The target is the CRISPR-associated endoribonuclease Cas2 from Tepidiforma: MDERWYAIAYDIPDNRRREALATWLEGWGERVQRSVFEFQLRPSEFARMLAGIRARIDPAVDQVRVYHLGARGYRSIEVPAGPPARPRPRWFIV

The starting antibody Fv, numbered sequentially along each chain: VH: EVKLEESGAELVRPGASVTLSCAASGYTFTSFYMHWVKQPPVGGLEWIGTLFPGDDYTAYNQNFKGRATLTADKSSSTAYMELRSLTSEDSAVYYCTRLPRNTRSYSSSGSKSYWGQGTSVTVSS VL: DIQMTQSPSSLSASLGGKVTITCQSSQDVFGRVGWYQHKPGKGPRLLIHYADRLQPDIPSRFSGSGSGRDYSFSISNLEPEDTATYYCLQRFGYPRTFGAGTKLELK

Every structure and change in binding below comes from computation, not measurement.

## Candidate 1: heavy Y106E/light Y94R

According to the prediction, heavy Y106E/light Y94R binds about as well as the parent, here the starting antibody. Light Tyr94 packs against and hydrogen-bonds to target Glu26, whereas arginine pairs with Glu19 and Glu26 and hydrogen-bonds to Thr23. However, the pose shifts and heavy Tyr33 loses target Glu26, perhaps cancelling the benefit. Heavy position 106 makes no steady contact either way. The parent stays.

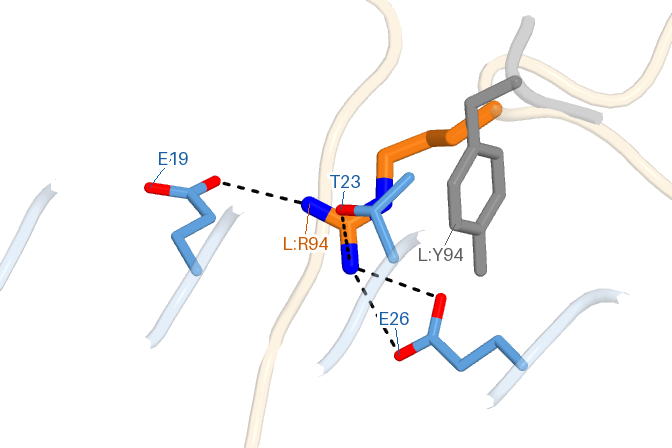
Light Y94R, with the old side chain gray, the new one orange, and target Glu19, Thr23 and Glu26 blue. The close-ups each come from a single predicted structure, whose polar contacts are dashed; the text counts only contacts that most of the models share.

## Candidate 2: light R32H

In the presence of light R32H, predicted binding is greatly diminished. Light Arg32, in CDR-L1, hydrogen-bonds to the backbone of target Gly27 and Trp28, packs on Trp28 and forms a salt bridge with Glu45. Histidine, shorter and mostly neutral, probably cannot span these partners. The variant has no reliable pose, and arginine stays.

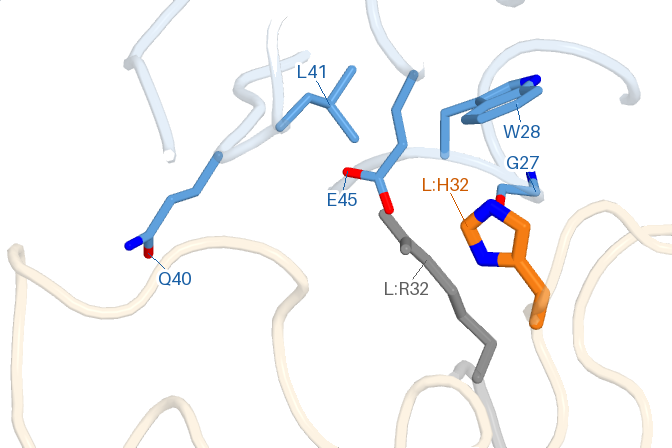
Light R32H near target Gly27, Trp28 and Glu45.

## Candidate 3: heavy D55I/S107Y

Against the parent, heavy D55I/S107Y is predicted to be stronger. In CDR-H2, heavy Asp55 gives up a salt bridge with target Arg31, and isoleucine packs against both Arg31 and Arg34, whose long stems offer nonpolar surface. In CDR-H3, heavy Ser107 only grazes the target, while tyrosine rests on its Pro89 and Trp91. Either substitution could be responsible, and both enter the new parent.

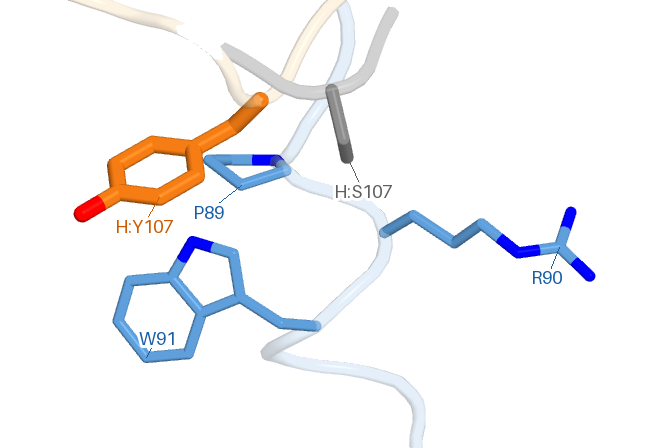
Heavy S107Y near target Pro89, Arg90 and Trp91, with the old binder superimposed on the new pose.

## Candidate 4: heavy Y33F/light F92A

With heavy Y33F/light F92A, computed binding drops sharply. Heavy Tyr33 packs against and hydrogen-bonds to target Glu26 and Arg31, and phenylalanine lacks its hydroxyl. Alanine removes the light Phe92 ring that covers target Trp24, Gly27 and Trp28. No dependable pose emerges, and either loss could be the cause. Neither substitution is kept.

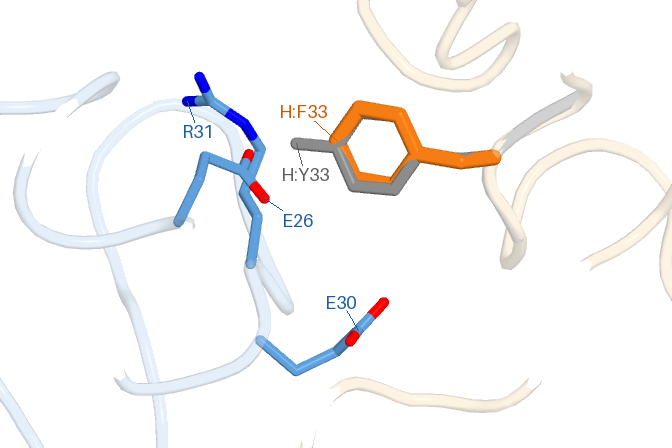
Heavy Y33F, superimposed on the earlier pose, beside target Glu26, Glu30 and Arg31.

## Candidate 5: heavy Y107G/light F92Y

The heavy Y107G/light F92Y variant is modelled as associating far less readily than the parent. Glycine removes heavy Tyr107's packing on target Pro89 and Trp91 and may loosen the loop. Tyrosine at light position 92 adds a hydroxyl that might fit poorly near target Trp24 and Trp28. With the pose uncertain and the effects inseparable, the parent stands.

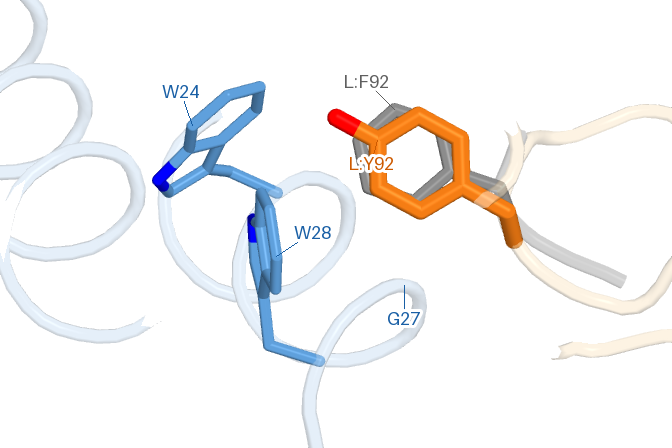
Light F92Y beside target Trp24, Gly27 and Trp28.

## Candidate 6: heavy F32Y/light Y94F

Following heavy F32Y/light Y94F, the complex shows improved predicted binding. Neither ring at heavy position 32 steadily touches the target. Light Tyr94 packs on target Thr23 and Glu26, while phenylalanine keeps only Thr23. Meanwhile, heavy Tyr57 gains packing and a hydrogen bond with target Glu26, and heavy Arg101 pairs with target Glu30. The benefit may therefore be indirect. This pair becomes the parent.

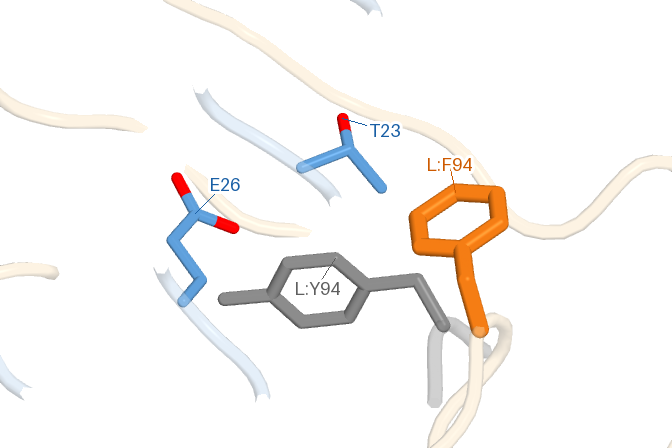
Light Y94F beside target Thr23 and Glu26.

## Candidate 7: heavy Y33F/I55V

The prediction has heavy Y33F/I55V binding far worse than the parent. Heavy Tyr33 again loses the hydroxyl suited to target Glu26 and Arg31, while valine shortens heavy Ile55, which lies against target Arg31 and Arg34. The pose is unresolved, and both are dropped. Recurrence casts suspicion on Y33F, although it is never tested alone.

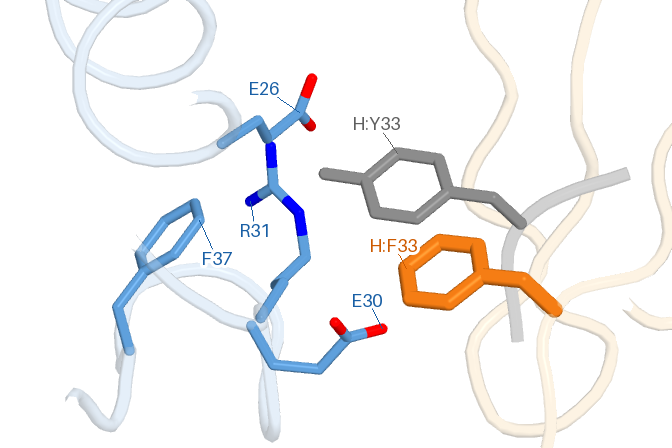
Heavy Y33F near target Glu26, Arg31 and Phe37.

## Candidate 8: heavy I55D

With heavy I55D present, binding appears diminished in the model. Aspartate restores the salt bridge with target Arg31 and still touches Arg34, but isoleucine's packing on Arg31 disappears, and heavy Tyr57 lets go of target Glu26. Nonpolar contact seems worth more here than a charge pair, possibly because charged groups must shed water to meet. Isoleucine stays.

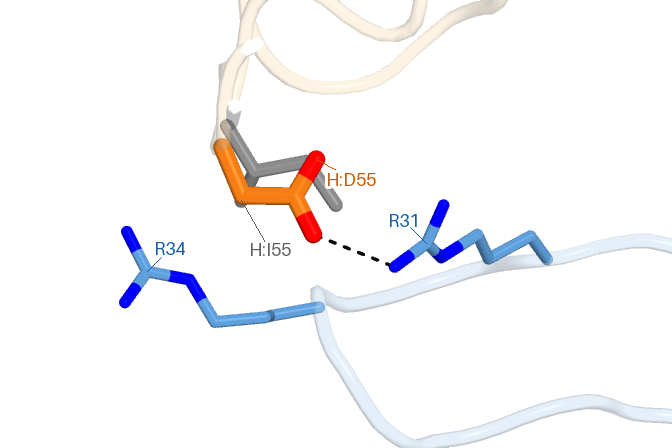
Heavy I55D beside target Arg31 and Arg34.

## Candidate 9: heavy F52I

Compared with the parent, heavy F52I is computed to be roughly equivalent. Both side chains pack on target Arg31, suggesting that this CDR-H2 contact needs no aromatic ring. Nearby, heavy Ile55 gains target Gln33, while heavy Arg101 loses its salt bridge with target Glu30. Phenylalanine is retained.

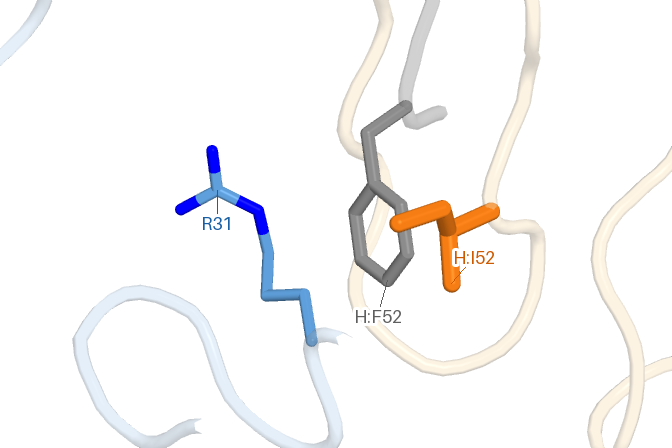
Heavy F52I beside target Arg31.

## Candidate 10: heavy Y107E/light F92H

For heavy Y107E/light F92H, predicted binding goes down. Heavy Tyr107 now rests on target Pro87, which glutamate hardly reaches. Light Phe92 covers target Gly27 and Trp28; histidine keeps Trp28 but trades the Gly27 packing for a hydrogen bond to its backbone. Heavy Arg101 also loses its pairing with target Glu30. Reduced nonpolar contact at either site is a plausible cause, and the parent remains.

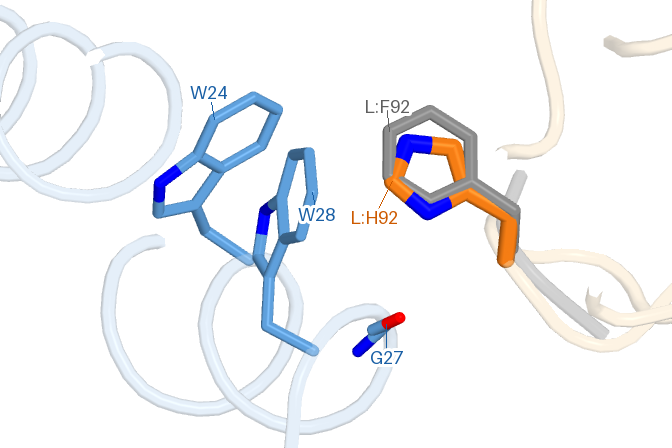
Light F92H beside target Trp24, Gly27 and Trp28.

## Candidate 11: heavy Y57R

The heavy Y57R variant is expected to associate more readily than the parent. In CDR-H2, heavy Tyr57 packs against and hydrogen-bonds to target Glu26. Arginine forms salt bridges with both Glu19 and Glu26 and hydrogen-bonds to Thr23, all along one face of a target helix. Matching this acidic patch apparently outweighs the like charge of nearby target Arg31. The substitution is carried forward.

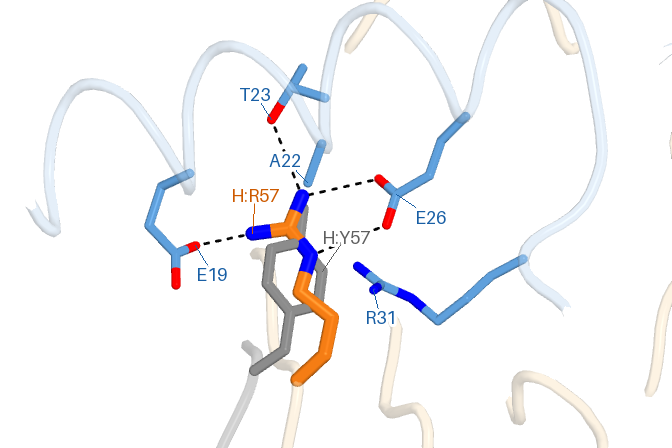
Heavy Y57R among target Glu19, Thr23, Glu26 and Arg31.

## Candidate 12: heavy S108E/S111N

After heavy S108E/S111N, the complex shows essentially unchanged predicted binding. Heavy Ser108 touches target Pro87 and glutamate does not, while heavy position 111 has no steady partner before or after. Heavy Arg57 gains packing on target Glu19. These CDR-H3 positions seem peripheral, and both serines stay.

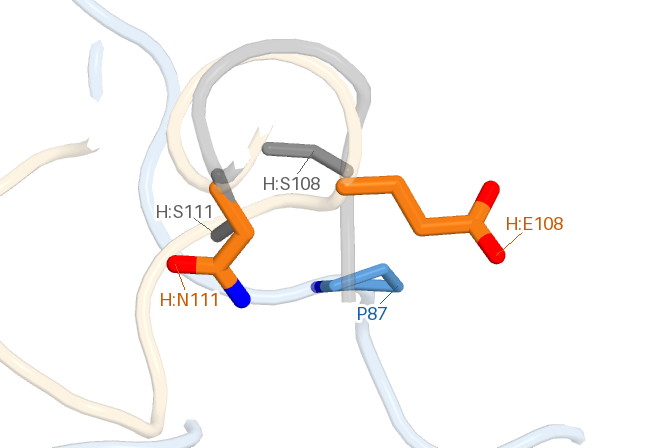
Heavy S108E/S111N with target Pro87.

## Candidate 13: heavy R57H

By the prediction, heavy R57H binds worse than the parent. Histidine hydrogen-bonds to target Glu26 and packs on Arg31, but arginine's salt bridges and its bond to target Thr23 are gone. Like tyrosine, it probably lacks the charge and flexible reach to bridge the glutamates. Arginine is kept.

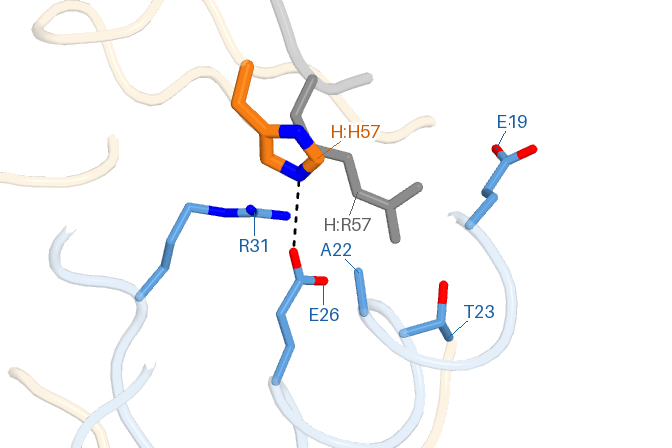
Heavy R57H among target Glu19, Thr23, Glu26 and Arg31.

## Candidate 14: heavy S105L/light R32S

With heavy S105L/light R32S, modelled binding is greatly diminished. Heavy Ser105 hydrogen-bonds to target Gln40, whereas leucine packs on target Arg31 in a different pose. Serine at light position 32 retains none of arginine's bonds to target Gly27, Trp28 and Glu45. That echoes candidate 2, although the leucine may contribute too. Neither is adopted.

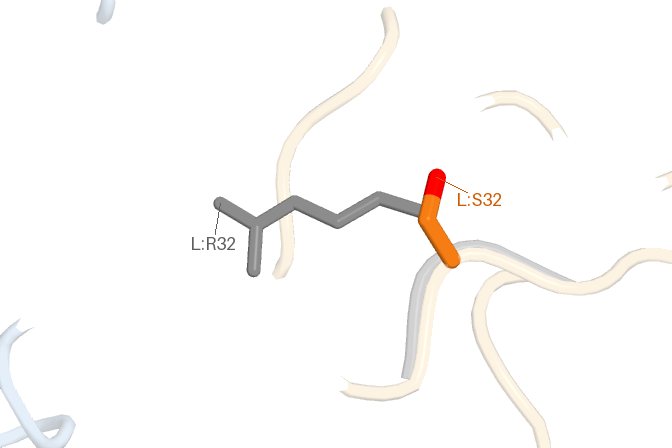
Light R32S, with the old binder superimposed on the new pose and no target residue close enough to draw.

## Candidate 15: heavy T103H

Relative to the parent, heavy T103H is predicted to be about equal. In CDR-H3, heavy Thr103 just brushes target Gln40, while the larger histidine packs on target Trp5. Heavy Tyr32 also picks up target Pro83. Added contacts evidently need not bring a net gain, and threonine stays.

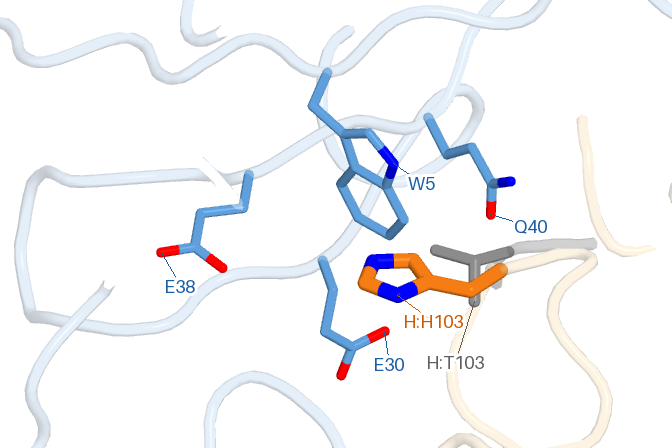
Heavy T103H near target Trp5, Glu30, Glu38 and Gln40.

## Candidate 16: light R91I

For light R91I, computed binding falls steeply. Both side chains only skim target Gly27 and Glu26, and heavy Tyr33 loses its packing on target Arg31. These contacts do not explain so large a drop. Light Arg91, in CDR-L3, may help organize the neighboring loops, and it is retained.

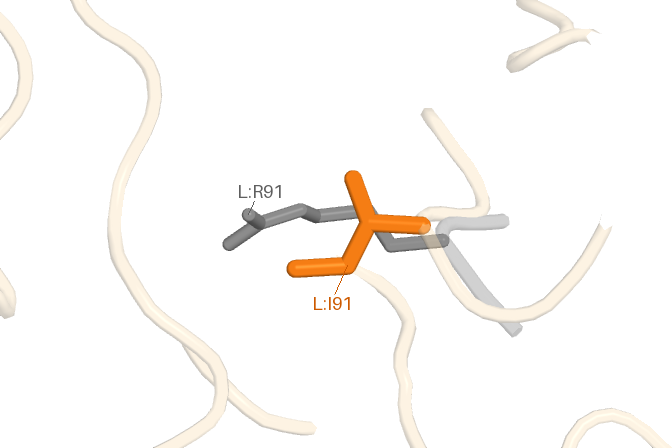
Light R91I, with no target residue close enough to draw.

## Candidate 17: heavy M34I/S108E

The heavy M34I/S108E variant is modelled as associating about as readily as the parent. Heavy position 34 has no steady target contact with either side chain. Glutamate again forfeits heavy Ser108's contact with target Pro87, which seems dispensable, while heavy Tyr32 gains target Pro83. The parent is unchanged.

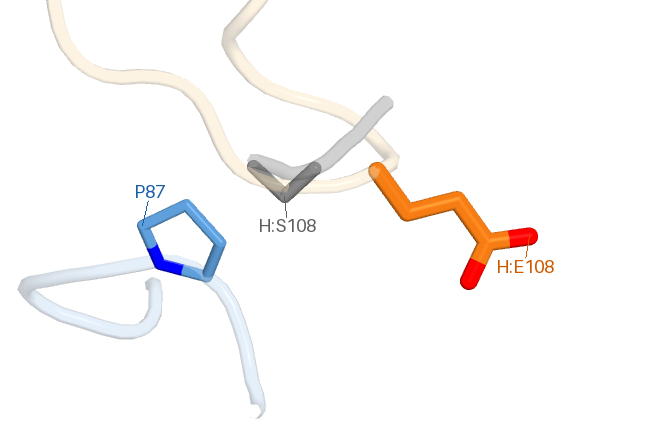
Heavy S108E near target Pro87.

## Candidate 18: heavy R57Y/Y107S

Following heavy R57Y/Y107S, the complex shows impaired predicted binding. Tyrosine at heavy position 57 hydrogen-bonds to target Glu26 but cannot replace arginine's salt bridges, consistent with candidate 11. Serine at heavy position 107 scarcely reaches target Pro87, and heavy Tyr33 loses its hydrogen bonds to target Glu26 and Arg31. Neither reversion is kept.

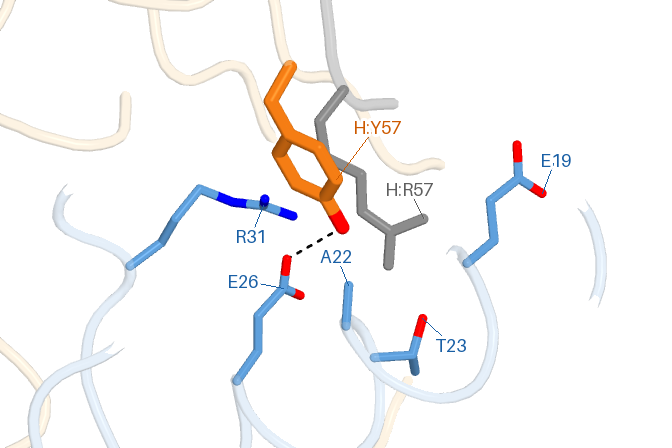
Heavy R57Y among target Glu19, Thr23, Glu26 and Arg31.

## What the predictions favor

The best design is candidate 11, carrying heavy F32Y/D55I/Y57R/S107Y and light Y94F. It has a confidently modelled interface and is predicted to bind far better than the starting antibody.

Its sequence: VH: EVKLEESGAELVRPGASVTLSCAASGYTFTSYYMHWVKQPPVGGLEWIGTLFPGIDRTAYNQNFKGRATLTADKSSSTAYMELRSLTSEDSAVYYCTRLPRNTRSYYSSGSKSYWGQGTSVTVSS VL: DIQMTQSPSSLSASLGGKVTITCQSSQDVFGRVGWYQHKPGKGPRLLIHYADRLQPDIPSRFSGSGSGRDYSFSISNLEPEDTATYYCLQRFGFPRTFGAGTKLELK

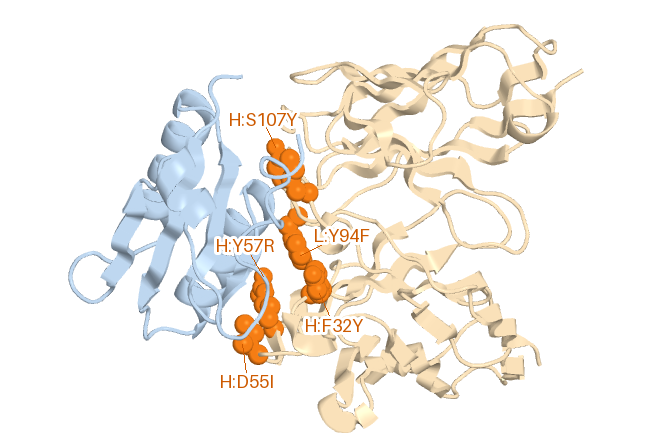
The final complex, with the target pale blue, the binder pale orange and side chains that differ from the start as orange spheres.

The predictions favor long, positive side chains facing the target's glutamates: heavy Arg57 at Glu19 and Glu26, and light Arg32 at Glu45 and the neighboring Gly27–Trp28 backbone. Against target Arg31 and Arg34, they prefer nonpolar packing from heavy Ile55 to a countercharge, while heavy position 52 accepts phenylalanine or isoleucine.

Evidence from paired substitutions is less certain, but supports heavy Tyr33 bonding to target Glu26 and Arg31, light Phe92 covering target Gly27 and Trp28, light Phe94 on target Thr23, and heavy Tyr107 on the target's proline-rich tail.

Avoid shortening or neutralizing heavy Arg57 or light Arg32, removing the heavy Tyr33 hydroxyl, or replacing light Arg91 merely because it makes little contact. The substitutions tried at heavy positions 34, 103, 108 and 111 offer no clear predicted gain.